# Mutating a minibinder against a homolog of phage protein MTPG_00003

The starting design was an 85-residue minibinder that laid four strands across a mostly loop-covered face of its target, a homolog of phage protein MTPG_00003. All structures and binding effects here are model predictions, and experiments might show otherwise.

Target: MAAFSDYLESGILEHTLRGTTLPTPSSIYVALFTSDPTDADTGDEVTDSAYVRQDAAKGDSISSGWTSPTDSGDGKVSSNAKVIQFPPIADGSVTVTHYALYDAQSGGNMLYHGEFTVAKTLEINDVLSVDIGGIQVILR

Starting design: NYQKMVRDDKKDSDYATLVLQIKLKNGELKKDLEKYLEDYKKDNKGKDESDFFKMYPYPGSDGSEKAVIVLRIKKSELDKVLKSA

Modelled complex:
Amino acid sequence: MAAFSDYLESGILEHTLRGTTLPTPSSIYVALFTSDPTDADTGDEVTDSAYVRQDAAKGDSISSGWTSPTDSGDGKVSSNAKVIQFPPIADGSVTVTHYALYDAQSGGNMLYHGEFTVAKTLEINDVLSVDIGGIQVILR
Amino acid sequence: NYQKMVRDDKKDSDYATLVLQIKLKNGELKKDLEKYLEDYKKDNKGKDESDFFKMYPYPGSDGSEKAVIVLRIKKSELDKVLKSA
Repeated sequence: MAAFSDYLESGILEHTLRGTTLPTPSSIYVALFTSDPTDADTGDEVTDSAYVRQDAAKGDSISSGWTSPTDSGDGKVSSNAKVIQFPPIADGSVTVTHYALYDAQSGGNMLYHGEFTVAKTLEINDVLSVDIGGIQVILR
Repeated sequence: NYQKMVRDDKKDSDYATLVLQIKLKNGELKKDLEKYLEDYKKDNKGKDESDFFKMYPYPGSDGSEKAVIVLRIKKSELDKVLKSA
């Protein structure tokens, strides 16, 4: 289950209650973490030499990377519509426990964060891939 | 056409690490990027190559040939290298 970042919580309230524009990202970038990112973007993002955040849309329009929201219990869900493949690990053992969704490939604002169901320990040359539907953003 | 990350160098604020994910064509870099990298390596002559340049080719899940190139580079050079990519 994904959680809002502090940035997005403030942005939604400013937008919906105070008339401020909430910028539309050019795309959504999936980041990997070895610790809890927290709502304040204070976790440990992967630092392997070959690591690059992945554009969920793979260069196409932002909406092509995510399903249109549908019902999920008493909430709504959107999930990744394309496989997300990260480069093979170059440096050594990395244990990935969490993900976060950013509005930029480097830096930027974290929008959502969540925990993978099963932590993945990756050795040199191992590839982390997220199958279609593997990241589900559920809002209630 | 490419994806990238930039990480600040912890010791020298004028430098960054550029991690550049690209597609290869027939196992080769785009010519403008190849030329930039030849010049870049000449500018770093006398250093251990692994300290300033690494390349990791790998197969993409879409059947493409991909590579990640890692450069330790002055921030002032970022626009130049990205333009060649």

On the binder's first strand, Met5 lay against target Tyr51, Val52, Arg53 and Gln105, while Arg7 hydrogen-bonded to the target's backbone. Binder Val19, Tyr56 and Val68 gathered around target Ala50. Binder Tyr58 rested on target Pro87 and Pro88, and the backbones of binder Pro59 and Ser61 hydrogen-bonded to target Gln85.

## 1. K4L/M5L

Lys4 had made a backbone hydrogen bond to target Gln105, which Met5 also touched. The variant was predicted to be a worse binder than the starting design, which remained the incumbent. No reliable pose emerged, and neither mutation could be blamed separately.

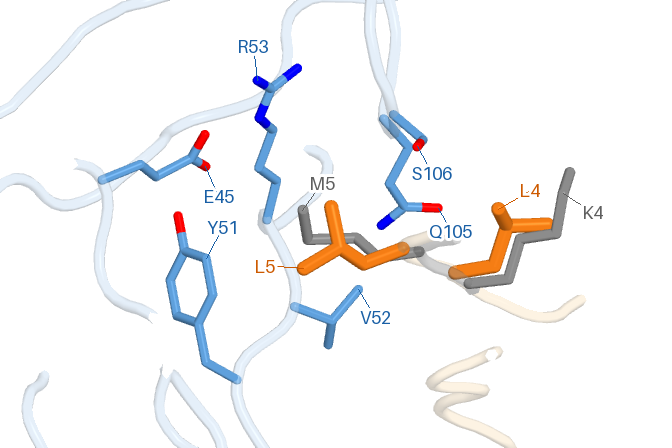
K4L/M5L near target Tyr51 and Gln105, with old side chains gray, new ones orange and target residues blue. These views use one predicted model apiece and draw its polar contacts as dashes; the text counts only contacts that most of the models share.

## 2. V19I

Val19, on the second strand, had touched target Ala50 and Val52. The computed verdict on this change: strongly destabilizing for binding. The variant could not be placed with confidence; isoleucine's extra carbon may have crowded a close fit.

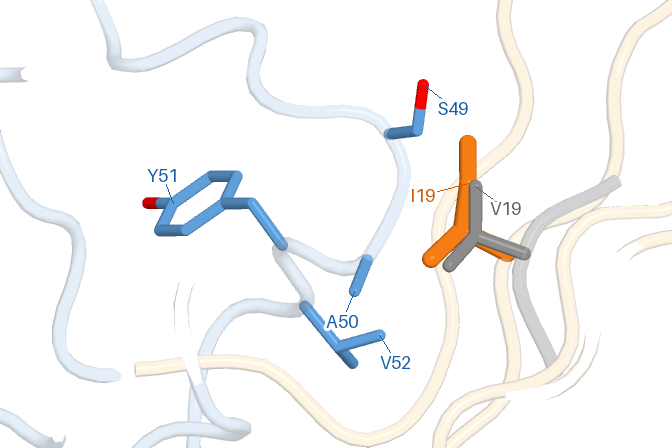
V19I laid onto the incumbent's pose, beside target Ala50 and Val52.

## 3. K4A/F52Y

Lys4 had met target Gln105 through its backbone, and binder loop residue Phe52 had no lasting target contact. With both mutations made, the binder was predicted to grip more tightly, and it became the incumbent. Ala4 kept the backbone bond, Tyr52 stayed unengaged, and binder Gln3 gained packing against target Gln54. Lysine's side chain appeared dispensable, but neither mutation could be credited alone.

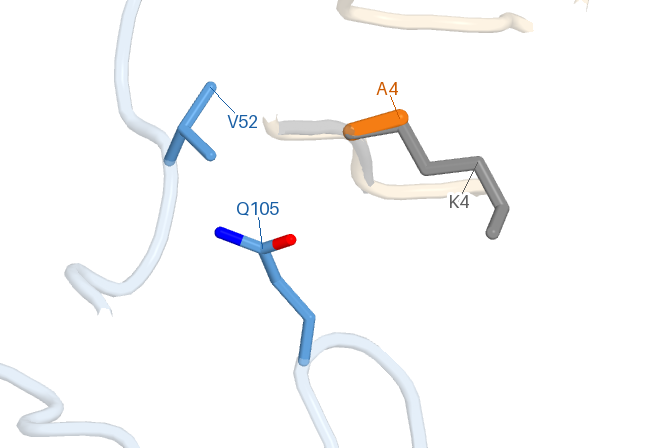
K4A beside target Val52 and Gln105.

## 4. Q3F/Y58H

Gln3 had lain against target Gln54 and Gln105, and third-strand Tyr58 against target Pro87 and Pro88. Introduced together, the mutations severely impaired modelled binding. The pose became uncertain. Phenylalanine may have suited the polar glutamines poorly, or histidine may have covered the prolines less well.

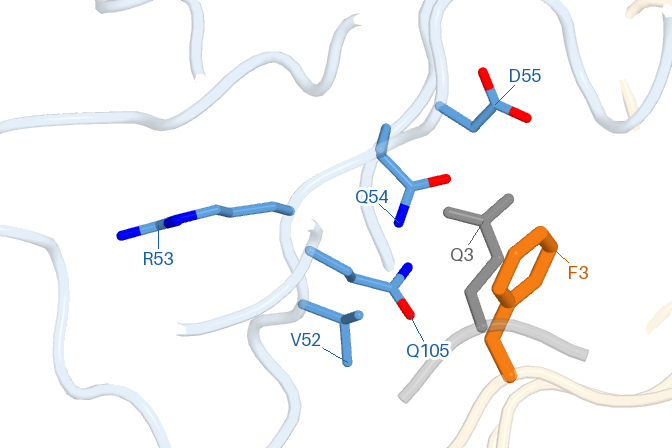
Q3F near target Gln54, Asp55 and Gln105.

## 5. M5V/P59H

Met5 had spanned target Tyr51, Val52 and Arg53, while Pro59 only grazed target Gln85 in the incumbent. With M5V/P59H on the binder, predicted binding was far down. No dependable pose showed whether the shorter valine or the loss of proline's rigidity mattered more.

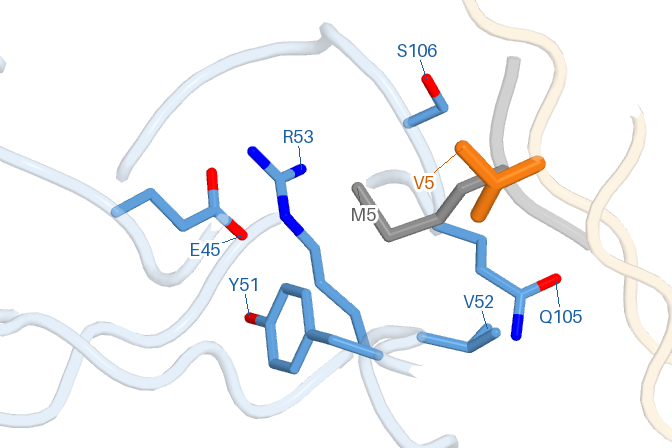
M5V facing target Tyr51, Val52 and Arg53.

## 6. S61A

Loop residue Ser61 had held target Gln85 through packing and through backbone and side-chain hydrogen bonds. The sequence containing S61A was predicted to bind much more loosely. Ala61 kept the packing but neither bond, and binder Gln3 left target Gln54. Removing the hydroxyl may, in this background, have let the loop's backbone slip from its partner.

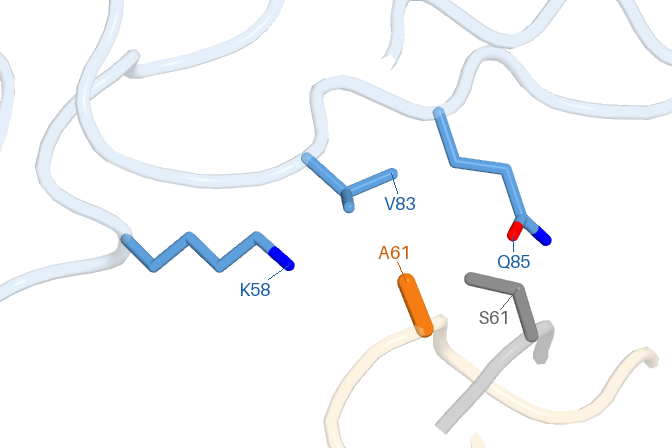
S61A beside target Val83 and Gln85.

## 7. V68W

Val68, on the fourth strand, had nestled against target Ala50 and Pro87. The variant was computed to be a far worse binder than the incumbent. Its placement was unresolved, probably because tryptophan's indole could not fit a valine-sized space.

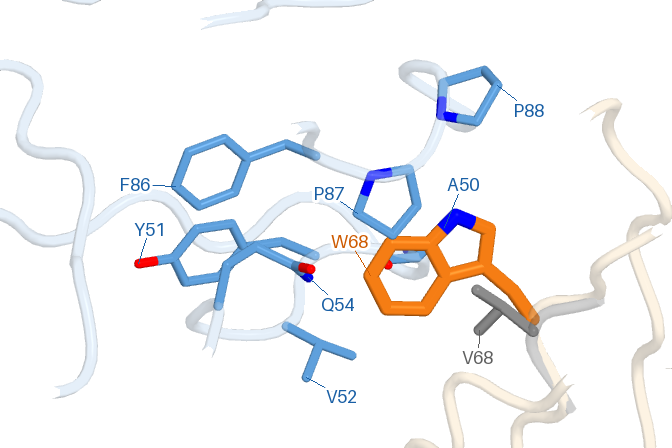
V68W laid onto the incumbent's pose, near target Ala50 and Pro87.

## 8. M5S

Serine replaced the methionine lying across target Tyr51, Val52 and Arg53. The predicted verdict: highly destabilizing for binding. No trustworthy pose resulted; a short polar side chain presumably left that surface uncovered.

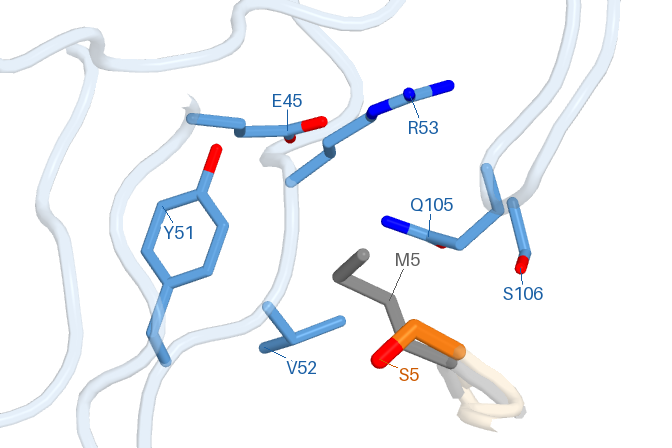
M5S near target Tyr51, Val52 and Arg53.

## 9. N26D

Asn26 sat in a binder loop without persistent target contact. Once N26D was made, the binder was expected to grip about as tightly as the incumbent, and the mutation was not kept. Asp26 also stayed clear, so its charge probably mattered little. Binder Gln3 lost its packing against target Gln54 at no evident cost.

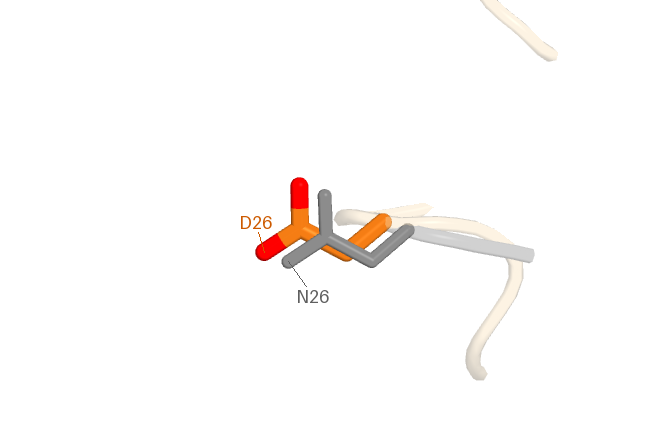
N26D, with no target residue close enough to draw.

## 10. M5D

Aspartate put a negative charge where Met5 had covered target Tyr51, Val52 and Arg53. In this binder, M5D greatly impaired predicted binding. Asp5 hydrogen-bonded to target Ser106 instead, while binder Val6 lost its backbone bond to that serine. The polar contact apparently could not replace methionine's packing.

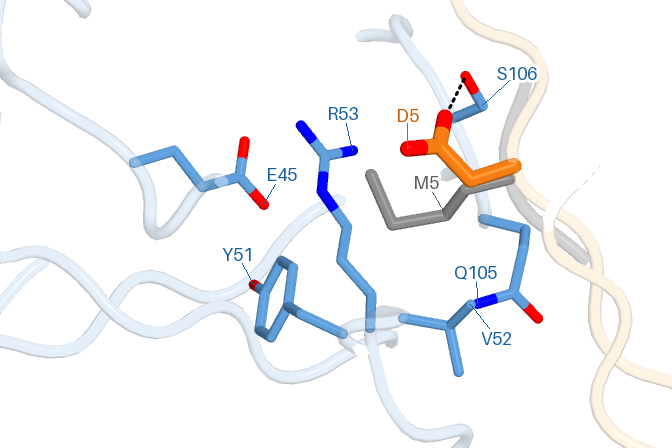
M5D near target Tyr51, Arg53 and Ser106.

## 11. M5I

Isoleucine offered a hydrophobe of Met5's size to target Tyr51, Val52 and Arg53. With M5I on the binder, computed binding fell steeply against the incumbent. There was no clear pose. Hydrophobicity alone seemed insufficient, suggesting a need for methionine's flexible, unbranched reach.

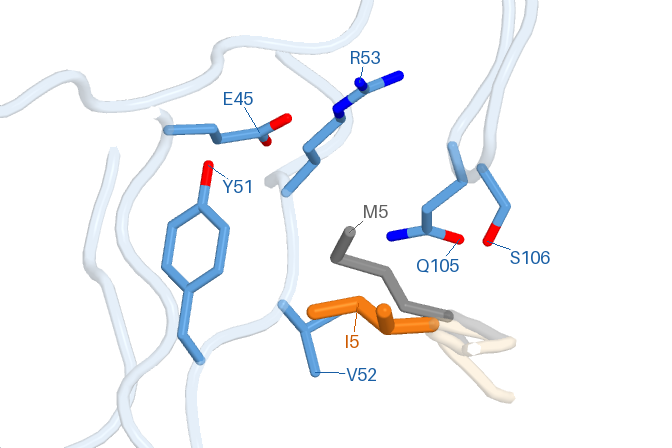
M5I laid onto the incumbent's pose, near target Tyr51, Val52 and Arg53.

## 12. N1Y/V19I

The binder's terminal Asn1 had brushed target Lys58 and Gly59, and its Val19 had touched target Ala50. The sequence containing both mutations bound far more loosely in the model. Its pose was undetermined. Given design 2, V19I could have accounted for this, leaving the effect of N1Y unknown.

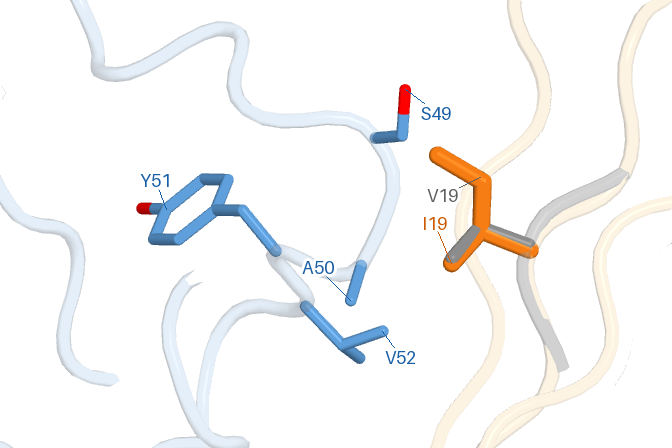
V19I laid onto the incumbent's pose, near target Ser49 and Ala50.

## 13. Y56I

Tyr56, on the third strand, had leaned on target Ala50 and Ala90. The variant was predicted to be a better binder than the incumbent and replaced it. Ile56 packed against target Pro88 and Ala90. Binder Lys54 gained a salt bridge to target Asp91, Arg7 a hydrogen bond to the backbone of target Ser49, and Gln21 contact with target Pro87, although Gln3 and Met5 lost some packing. The smaller side chain may have let this part of the sheet settle closer.

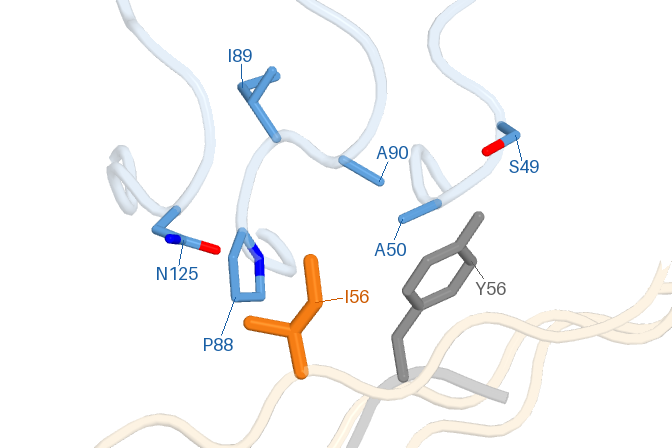
Y56I among target Ala50, Pro88 and Ala90.

## 14. Y58W/S61A

In the new incumbent, Tyr58 touched target Gln85, Pro88 and Val127, while Ser61 touched target Val83 and bonded through its backbone to Gln85. The modelled verdict on the pair: strongly destabilizing for binding. Trp58 spread over target Gln85 through Pro88, but the pose shifted, Ala61 scarcely reached Gln85, and several contacts gained in design 13 disappeared. That displacement may have outweighed the broader ring's packing.

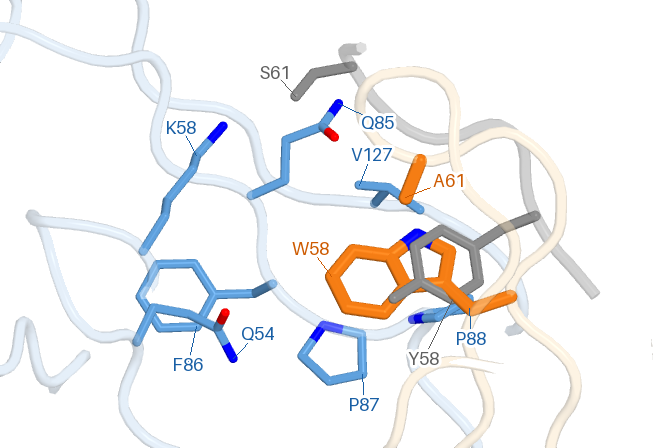
Y58W/S61A near target Gln85, Phe86, Pro87 and Pro88.

## 15. R7H

Arg7 had packed against target Ser49 and hydrogen-bonded to the backbone there and at Tyr51. When introduced, R7H impaired predicted binding. His7 made no stable contact, and binder Val70 lost touch with target Ser49. Histidine was probably too short to reach the loop's backbone.

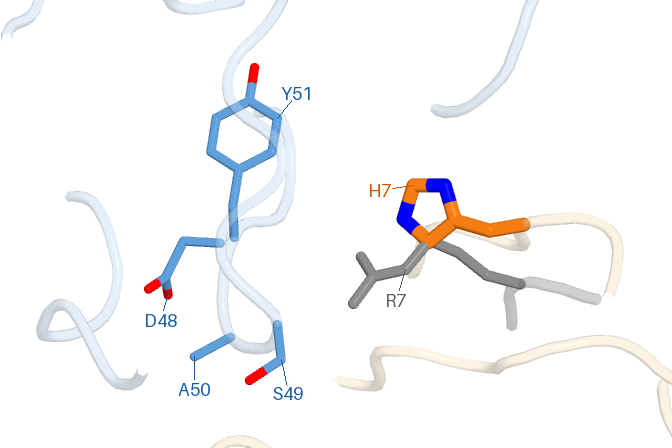
R7H opposite target Asp48, Ser49 and Tyr51.

## 16. V19A/Y58W

Val19 had contacted target Ala50 and Val52, and Tyr58 target Gln85, Pro88 and Val127. With V19A/Y58W on the binder, predicted binding was down. Ala19 retained only target Ala50, while Trp58 covered target Gln85 through Pro88 and hydrogen-bonded to Gln85 and the Phe86 backbone. Binder Pro59 lost its backbone bond to target Gln85, and Ser61 left target Val83. Tryptophan may have disturbed the adjoining loop, though its effect was not isolated.

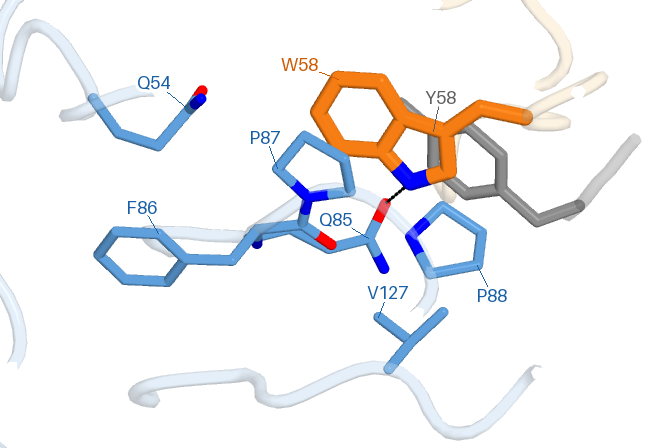
Y58W beside target Gln85, Phe86 and Pro88.

## 17. K54W/I56V

Lys54 had hydrogen-bonded to target Ser49 and paired with target Asp91; Ile56 had touched target Pro88 and Ala90. Once both were mutated, the binder was expected to grip far more loosely. No convincing pose remained. Tryptophan's bulk, the lost charge or valine's shorter reach could each have contributed.

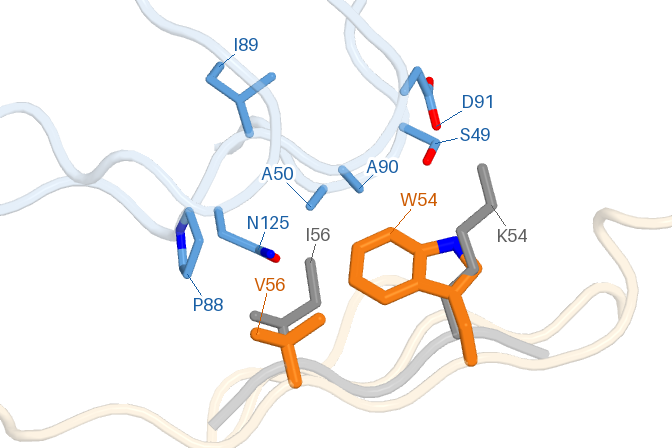
K54W/I56V laid onto the incumbent's pose, near target Pro88, Ala90 and Asp91.

## 18. V19A/S61A

Val19 had packed against target Ala50 and Val52, and Ser61 had engaged target Val83 and Gln85. The sequence containing both alanines was predicted to bind more tightly and became the incumbent. Ala19 touched target Ala50, and Ala61 kept the backbone bond to target Gln85 that designs 6 and 14 had lost. Binder Gln3 gained hydrogen bonds to target Gln54, Gln105 and the Asp55 backbone, while Arg7, Gln21 and Tyr58 shed some contacts. Both mutations had appeared in weaker designs, so the gain perhaps reflected a subtle reseating particular to this combination.

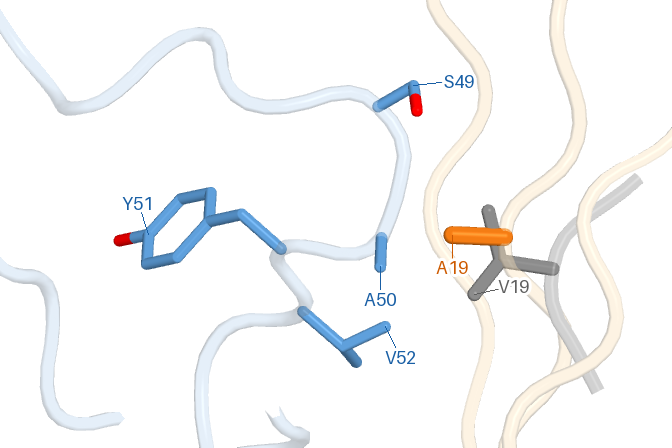
V19A beside target Ala50 and Val52.

## 19. A4V

First-strand Ala4 had only skimmed target Val52, Gln105 and Ser106. The variant was predicted to be a worse binder than the incumbent. Val4 made a backbone hydrogen bond to target Gln105, but binder Met5 lost its packing there, possibly nudged by its branched neighbour.

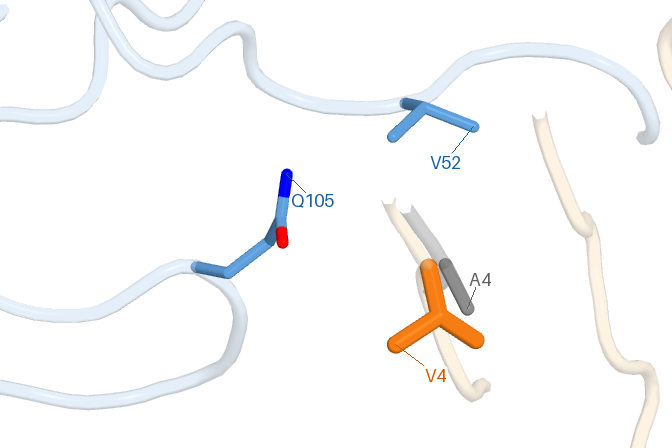
A4V near target Val52 and Gln105.

## The final design and the target's preferences

Design 18 was the best overall. It carried K4A/V19A/F52Y/Y56I/S61A, had a confidently modelled interface, and was predicted to bind far better than the start.

Final design: NYQAMVRDDKKDSDYATLALQIKLKNGELKKDLEKYLEDYKKDNKGKDESDYFKMIPYPGADGSEKAVIVLRIKKSELDKVLKSA

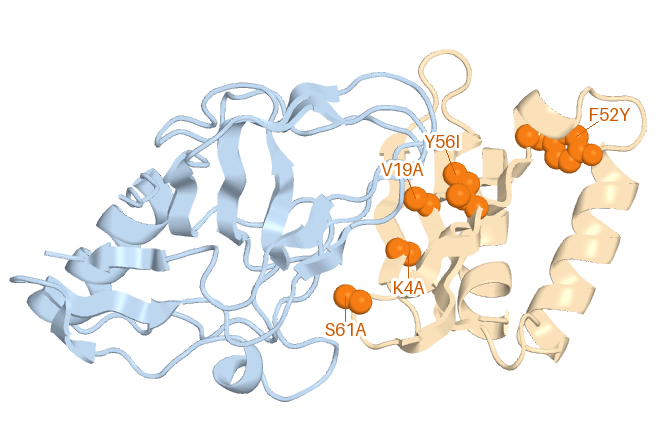
The final complex, with the target pale blue, the binder pale orange and side chains differing from the start as orange spheres.

The predictions favored methionine at binder position 5, stretched over target Tyr51, Val52, Arg53 and Gln105. Around target Ala50 they favored compact hydrophobes, alanine or valine at 19 and valine at 68. Isoleucine at 56 suited target Pro88 and Ala90, with tyrosine at 58 covering the neighbouring prolines. The favored polar contacts were binder Arg7 reaching the target's loop backbone, Gln3 meeting target Gln54 and Gln105, Lys54 pairing with target Asp91, and the backbone at 59 and 61 holding target Gln85. Alanine at 61 was favored only where that backbone bond survived.

The predictions disfavored branched or short polar residues at 5, added bulk at 19 or 68, histidine at 7 and valine at 4. Replacements at 3, 54, 58 and 59 also fared poorly, but always alongside another mutation, so those preferences were less certain.